The target is a serine/threonine-protein phosphatase: MADIINIDSIISRLLEVRGARPGKNVQLSESEIRGLCLKSREIFLSQPILLELEAPLKICGDIHGQYYDLLRLFEYGGFPPESNYLFLGDYVDRGKQSLETICLLLAYKIKYSENFFLLRGNHECASINRIYGFYDECKRRYTIKLWKTFTDCFNCLPVAAIVDEKIFCCHGGLSDDNSKSS

The starting design is a 63-residue minibinder: MPAIQAFKNLKTREQAEAWAEELVSESGASSDYEIEAVPFPDEDSDDPDDSYIMKYIINFKEQ

Predicted starting complex, target first:
């Protein structure tokens, strides 16, 4: 028996905080989050590890748990399915709302699997996200078992994309290397 | 015209230009691009509802 999730209800609740004060959480049930992980993992395994994509496309680097940045990005660029998206990884860690961030991204991958794509970044790896925030967020708001469920999902993420047969995209350190912010 | 847009959490125009040049040189993106500043909420401010920070979107022209 496959886990049954109501993807439209999940997306609706994740988006309900649009216009709220940045930082407001969305608390899905652990069962719903596990369902997102299991269903999206099934889709990742059914699609190529090197994605072949076409413009028009919005290519997004690291988000690192900044859920309200993600909401603003979709507001600017169009909420799926208005625009096709490719995210380059590093969804979790550092920011305050890795759970909302990754849950919305996985939910959109499930609903729009042919128009919404997620690559694996360095932070979609247990050894790194054990240290930089995601493990602690999962433990505090849910369970360590859920964190391990995310790890199984992350292990199945594709690693690269080629757009219009010419633009090669991978995570490759692009998201987190430069600290020259001044 | 179909466009490829690129975004990541870049807080200065100089960082956005550097990333655009990297995408051109290493990933094959068009060298004909423009950088657009877009206001985002400043989650680190004391009152993020009343403050914003500019972040940068790279718009690649079709080749």
């Amino acid at each position: 028996m496959a886990d049954i999730i109501n993807i439209d209800s999940i997306i609706s609740r994740l988006l309900e905080v649009r216009g709220a004060r940045p930082g407001k959480n969305v608390q899905l049930s652990e069962s719903e989050i596990r369902g997102l992980c299991l269903k999206s993992r099934e889709i990742f395994l059914s699609q190529p590890i090197l994605l072949e994509l076409e413009a028009p496309l919005k290519i997004c680097g690291d988000i690192h748990g900044q859920y309200y940045d993600l909401l603003r990005l979709f507001e600017y660029g169009g909420f799926p399915p208005e625009s096709n998206y490719l995210f380059l990884g590093d969804y979790v860690d550092r920011g305050k709302q890795s759970l909302e961030t990754i849950c919305l991204l996985l939910a959109y991958k499930i609903k729009y699997s042919e128009n919404f794509f997620l690559l694996r970044g360095n932070h979609e790896c247990a050894s790194i996200n054990r240290i930089y925030g995601f493990y602690d967020e999962c433990k505090r708001r849910y369970t360590i078992k859920l964190w391990k469920t995310f790890t199984d999902c992350f292990n199945c993420l594709p690693v690269a994309a080629i757009v219009d047969e010419k633009i090669f995209c991978c995570h490759g350190g692009l998201s987190d290397d430069n600290s020259k912010s001044s | 015209m179909p466009a490829i847009q690129a975004f990541k959490n870049l807080k200065t125009r100089e960082q956005a230009e550097a990333w655009a040049e990297e995408l051109v040189s290493e990933s094959g993106a068009s060298s004909d691009y423009e950088i657009e500043a877009v206001p985002f909420p400043d989650e680190d401010s004391d009152d993020p509802d009343d403050s914003y920070i500019m972040k940068y979107i790279i718009n690649f022209k079709e080749q």

The binder's first strand pairs with the target's backbone at Leu57, Ile59 and Gly61, while its helix meets target Phe168. Its other two strands cover a target helix bearing Asp69, Arg72, Leu73 and Tyr76, and a loop reaches target Arg21 and Pro22.

None of these binders has been made or tested; structures and binding effects alike are predictions. Each trial edits the best design so far, called the reference.

## Trial 1

Q: Does I4S/E36M/D47E/K55L impair binding?

A: Yes, predicted binding suffers badly, and no reliable complex emerges. In the reference, binder Ile4 rests on target Ala55 and Ile59, binder Glu36 hydrogen-bonds to target Tyr76, and binder Lys55 forms a salt bridge with target Asp69. The replacements remove the chemistry behind each interaction, so any could be responsible.

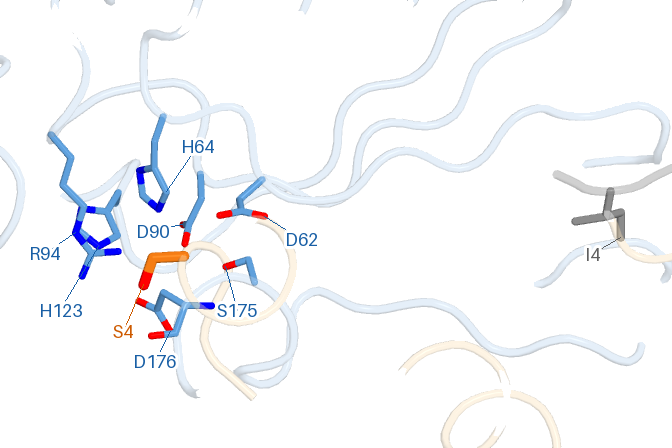
I4S laid onto the reference pose, with the old side chain gray, the new one orange, and target residues including Asp62, His64 and Arg94 blue. These views use one predicted model apiece and draw its polar contacts as dashes; a bond that most other predictions lack is treated as absent in the text.

## Trial 2

Q: What does Q15D/A29K/E36L do to binding strength?

A: Predicted strength falls sharply. The binder cannot be placed with confidence, so explanations are tentative. Its Leu36 cannot hydrogen-bond to target Tyr76 as glutamate does, and its Lys29 would bring a charge beside the target's hydrophobic Ile167.

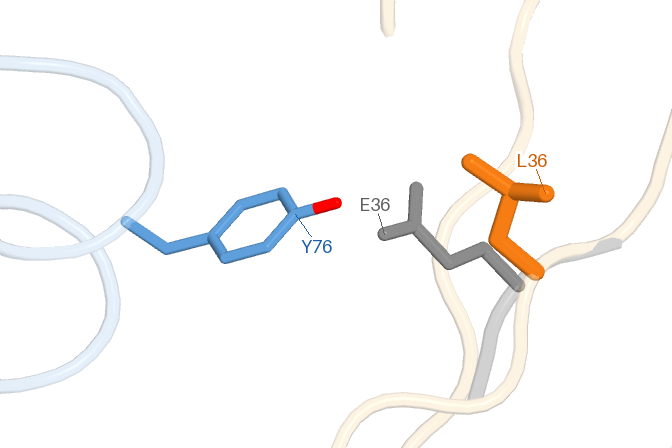
E36L beside target Tyr76.

## Trial 3

Q: Is binding tighter, looser or the same with A6D/N9L/E36A/E43F?

A: Much looser in the prediction, with no dependable pose. The edits strip out binder side chains that hydrogen-bond to the target: Asn9 to Gln66, Glu36 to Tyr76, and Glu43 to the backbone of Tyr68. Such bonds are directional, and losing them together may leave the binder poorly oriented.

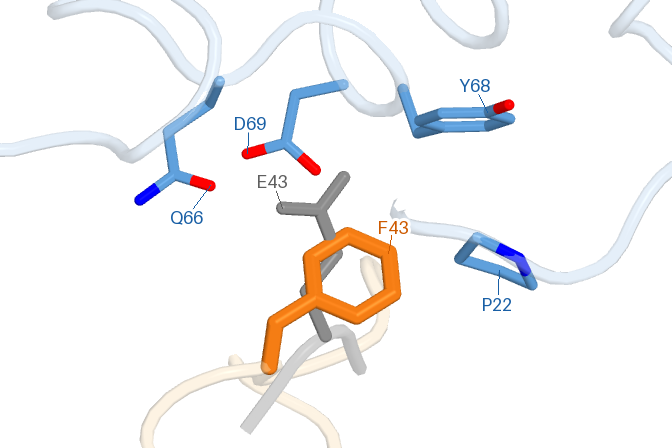
E43F with target Pro22, Gln66, Tyr68 and Asp69.

## Trial 4

Q: Does P39G/P41K/E43L weaken binding?

A: Yes, modelled binding is weaker. Binder Leu43 trades glutamate's hydrogen bond for packing against target Tyr68 and Arg72, and the backbone hydrogen bond to that arginine moves from binder position 39 to 41. Binder Phe40 loses contact with target Asp69, while binder Lys55 ends up near target Arg72. Repulsion between those positive charges, or extra flexibility from losing both prolines, may outweigh the new packing.

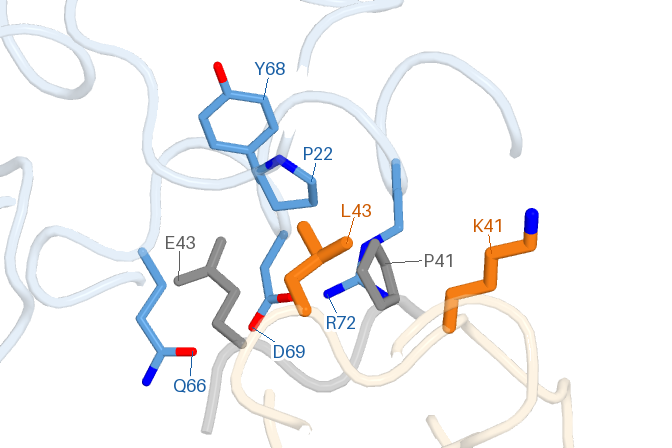
E43L and P41K with target Pro22, Tyr68, Asp69 and Arg72.

## Trial 5

Q: How does A6G/K8E/I57V affect binding strength?

A: Computed strength drops steeply, and the binder's placement becomes uncertain. Glycine may loosen the strand that pairs with the target. K8E reverses a charge next to target Gly61, and I57V shortens a side chain lying against target Tyr76. Their effects cannot be separated.

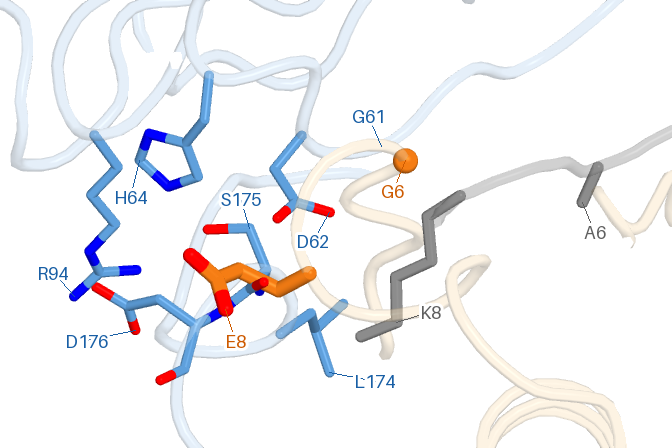
K8E and A6G laid onto the reference pose, with target Gly61, Asp62, His64 and Arg94.

## Trial 6

Q: What is the verdict on S27G/A29F/P41Y: tighter, looser or the same?

A: Tighter, by prediction. Where binder Ala29 only grazes target Ile167, Phe29 settles against target Ile59, Ile167 and Cys169. Burying an aromatic ring on this hydrophobic patch is a plausible gain, though it is not tested alone.

Binder Tyr41 contacts target Pro22, whereas the proline lay against target Arg72. Binder Gly27 gives up serine's side-chain hydrogen bond to target Phe168 but keeps the backbone one, and binder Leu23 now meets target Leu174. All three edits carry forward into the new reference.

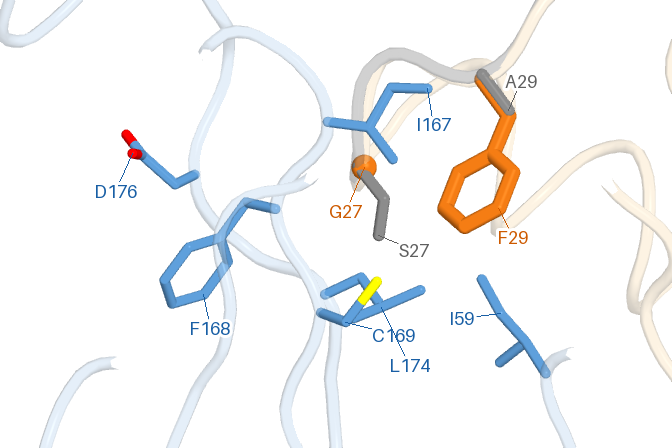
S27G and A29F with target Ile59, Ile167, Phe168 and Cys169.

## Trial 7

Q: Is binding impaired by F7M/E26M/G28Y?

A: Yes, it is predicted to be far weaker, with no convincing bound arrangement. Binder Phe7 pairs through its backbone with target Ile59 and Gly61 and leans on target Leu73; flexible methionine may anchor it less well. The binder also replaces Glu26, which touches target Leu174, and tyrosine may not fit where its Gly28 skims target Ile167.

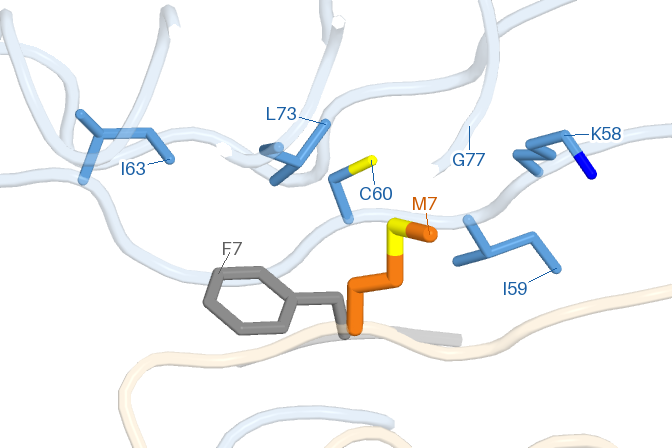
F7M among target Lys58, Ile59, Cys60 and Leu73.

## Trial 8

Q: What impact does A3K/Q5V/N9D/N59K have on binding strength?

A: Predicted strength increases. Binder Lys3 and Val5 preserve the strand pairing, and valine, which suits strands, lies against target Lys58 where glutamine made a hydrogen bond. Binder Lys59 gains a hydrogen bond to target Tyr76, and binder Phe7 adds contacts with target Cys60 and Tyr76.

There are apparent costs: binder Asp9 loses the hydrogen bond to target Gln66 and sits near the like-charged target Asp69, and binder Leu23 leaves target Leu174. A better-seated strand may more than compensate. All four edits join the reference.

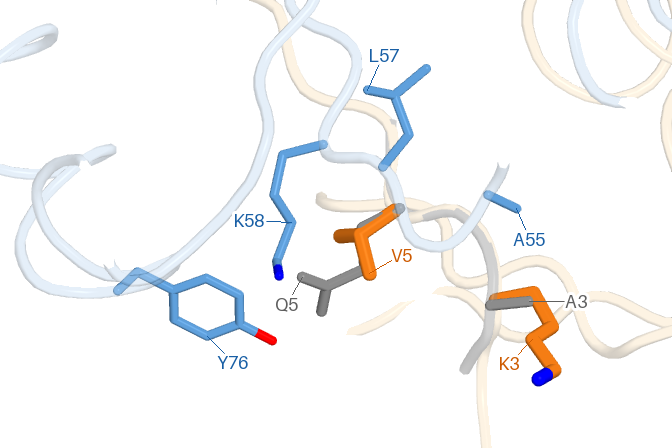
Q5V and A3K with target Ala55, Leu57, Lys58 and Tyr76.

## Trial 9

Q: Does D9G/G27F/K55R make binding tighter, looser or no different?

A: Far looser, as modelled. Binder Arg55 retains the salt bridge to target Asp69, and binder Gly9 removes a repulsive charge near it. Binder Phe27, however, lies on target Gly173 and Leu174 and loses the backbone hydrogen bond to target Phe168. The bulky ring may be holding the helix away from that partner.

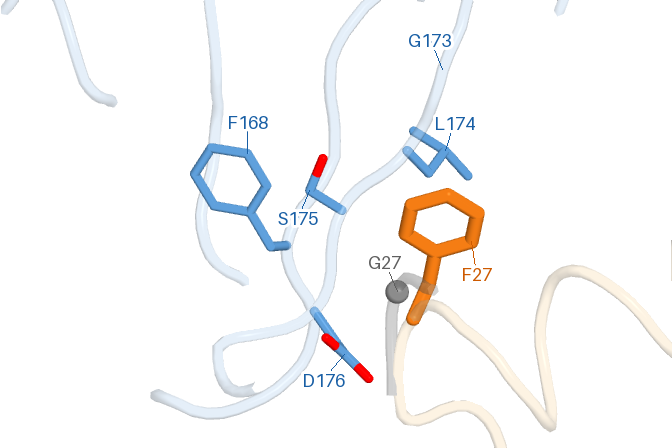
G27F with target Phe168, Gly173 and Leu174.

## Trial 10

Q: Does E22R/F40I/E43D/K59R harm binding?

A: Yes, a large loss is predicted, leaving no trustworthy pose. Binder Phe40 spans target Asp69, Arg72 and Leu73, a surface that isoleucine may cover poorly. E43D and K59R preserve charge but alter reach, which could disturb their respective hydrogen bonds to target Tyr68 and Tyr76.

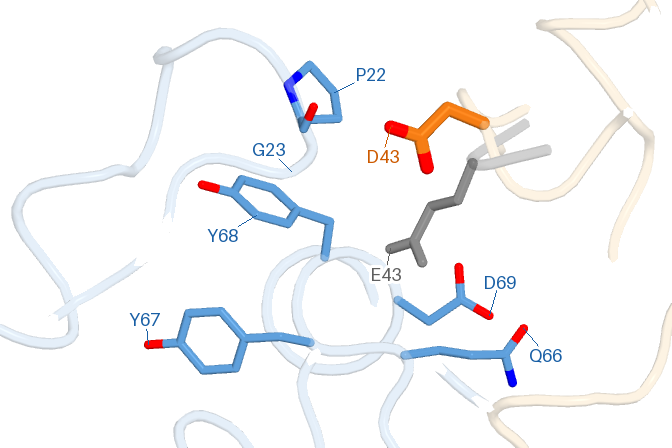
E43D laid onto the reference pose, with target Pro22, Gln66, Tyr68 and Asp69.

## Trial 11

Q: How does binding strength respond to E22K/P39Y/P48S?

A: It is predicted to decrease. The binder's helix actually gains contacts: its Trp19, Lys22 and Leu23 engage target Leu174, and the lysine also hydrogen-bonds to the backbone of target Ser175. Binder Tyr39 keeps the backbone bond to target Arg72, while binder Ser48 loses only a faint touch on target Arg21 and Pro22. These contacts do not explain the decline, though the prolines may supply useful rigidity.

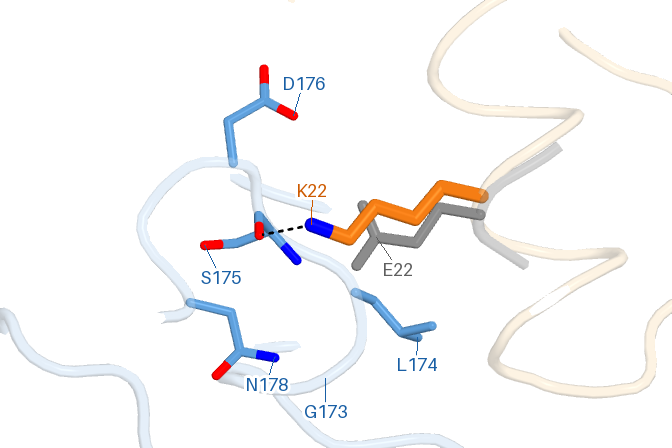
E22K with target Gly173, Leu174, Ser175 and Asp176.

## Trial 12

Q: Tighter, looser or unchanged with V24I/S31T/D50V?

A: Predicted binding is tighter. Binder positions 24 and 31 have no lasting target contact before or after. Binder Val50 now brushes target Arg21 and Pro22, and the backbone of binder Pro48 gains a hydrogen bond to that arginine. The loop may sit better, but such small shifts explain little. All three edits are kept in the reference.

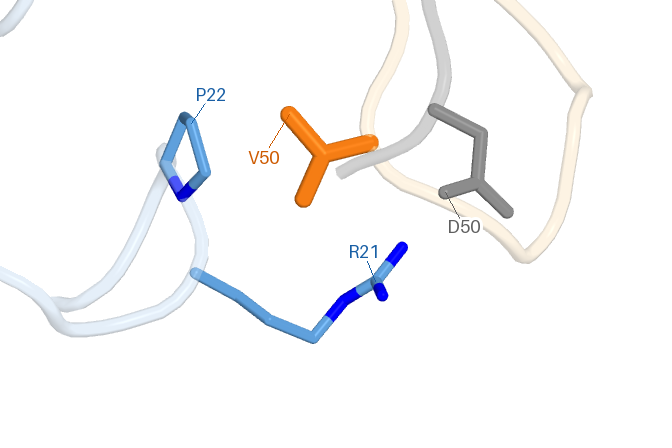
D50V beside target Arg21 and Pro22.

## Trial 13

Q: Does G28A/F40W/K59R compromise binding?

A: Yes, computed binding is much weaker, and the complex is too uncertain to read. Tryptophan may be too large for the place binder Phe40 occupies on the target helix, and alanine may restrict the binder's loop at Gly28. Binder Lys59 has only marginal contact with target Tyr76 in this reference, so its role is unclear.

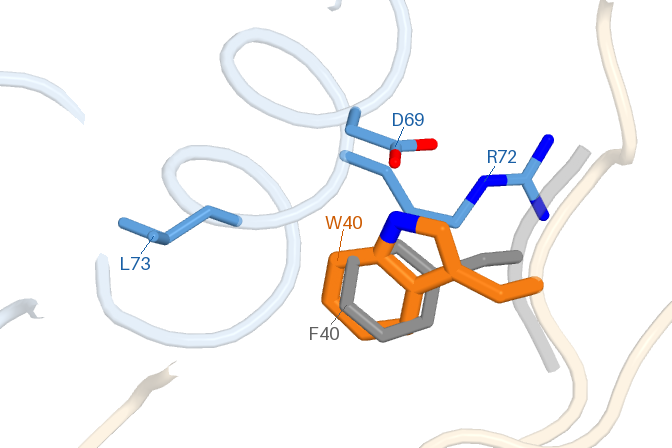
F40W with target Asp69, Arg72 and Leu73.

## Trial 14

Q: What is the effect of A6L/F40Y/Y41L on binding strength?

A: Expected strength decreases. Binder Leu6 makes fuller contact with target Ile59, but binder Tyr40 loses target Leu73, and binder Leu41 loses the contact that tyrosine by now makes with target Tyr68. Elsewhere, binder Lys8 leaves target Gly61, and binder Gly27 loses its bond to target Phe168. Such scattered losses suggest that the whole binder sits differently.

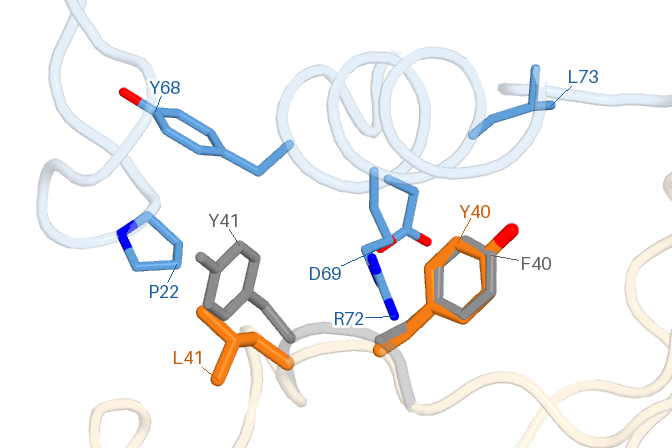
F40Y and Y41L with target Pro22, Tyr68, Asp69, Arg72 and Leu73.

## Trial 15

Q: Is binding tighter, looser or the same after G27A/I57Y/Q63M?

A: Much looser, the prediction says. Binder Ala27 keeps the backbone bond to target Phe168 and adds contact with target Leu174. Binder Tyr57 still meets target Tyr76, and binder Met63 just reaches target Lys166. Yet binder Phe40 slips off target Leu73, and binder Pro48 loses its bond to target Arg21. Added bulk at binder position 27 or 57 may tilt the interface.

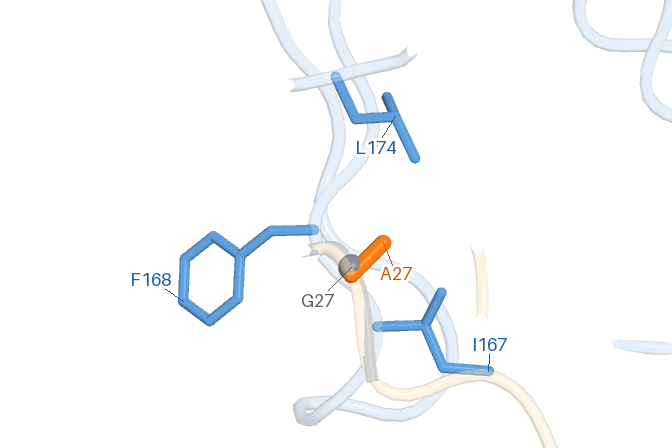
G27A with target Ile167, Phe168 and Leu174.

## What the target wants

The best design comes from trial 12 and is predicted to bind far better than the start, in a confidently modelled complex. It carries A3K/Q5V/N9D/V24I/S27G/A29F/S31T/P41Y/D50V/N59K.

Its sequence is: MPKIVAFKDLKTREQAEAWAEELISEGGFSTDYEIEAVPFYDEDSDDPDVSYIMKYIIKFKEQ

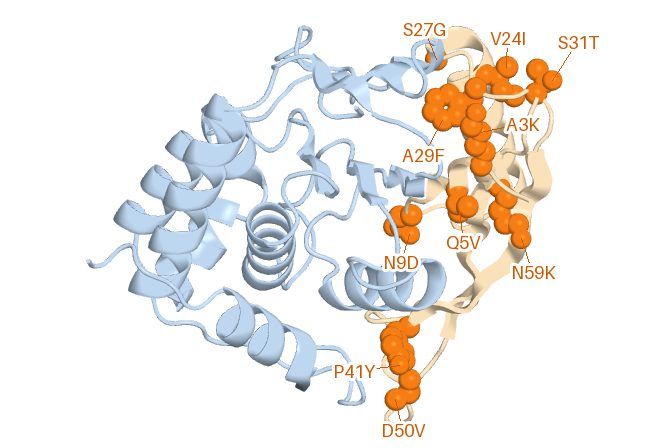
The whole final complex, with the target pale blue, the binder pale orange, and side chains that differ from the start as orange spheres.

Every trial combines edits, so preferences at single positions are inferences. The predictions favor a binder strand whose positions 3, 5 and 7 pair with target Leu57 through Gly61, with valine at 5 and phenylalanine at 7. They also favor glycines at binder positions 27 and 28, near target Phe168 and Ile167, followed by Phe29 on the hydrophobic patch of target Ile59, Ile167 and Cys169.

Over the target helix, the favored binder keeps Phe40 against target Leu73, Lys55 paired with target Asp69, and a hydrogen-bonding Glu36 with aliphatic Val38 and Ile57 around target Tyr76. Its aromatic Tyr41 covers target Pro22 and Tyr68.

The predictions disfavor designs that make binder position 36 nonpolar, enlarge either glycine, or replace binder Pro39, Phe40, Lys55 or Ile57, even with close chemical relatives. Extra contact around target Leu174 brings no consistent predicted benefit, so preserving the fit along the target's strand and helix looks the better priority.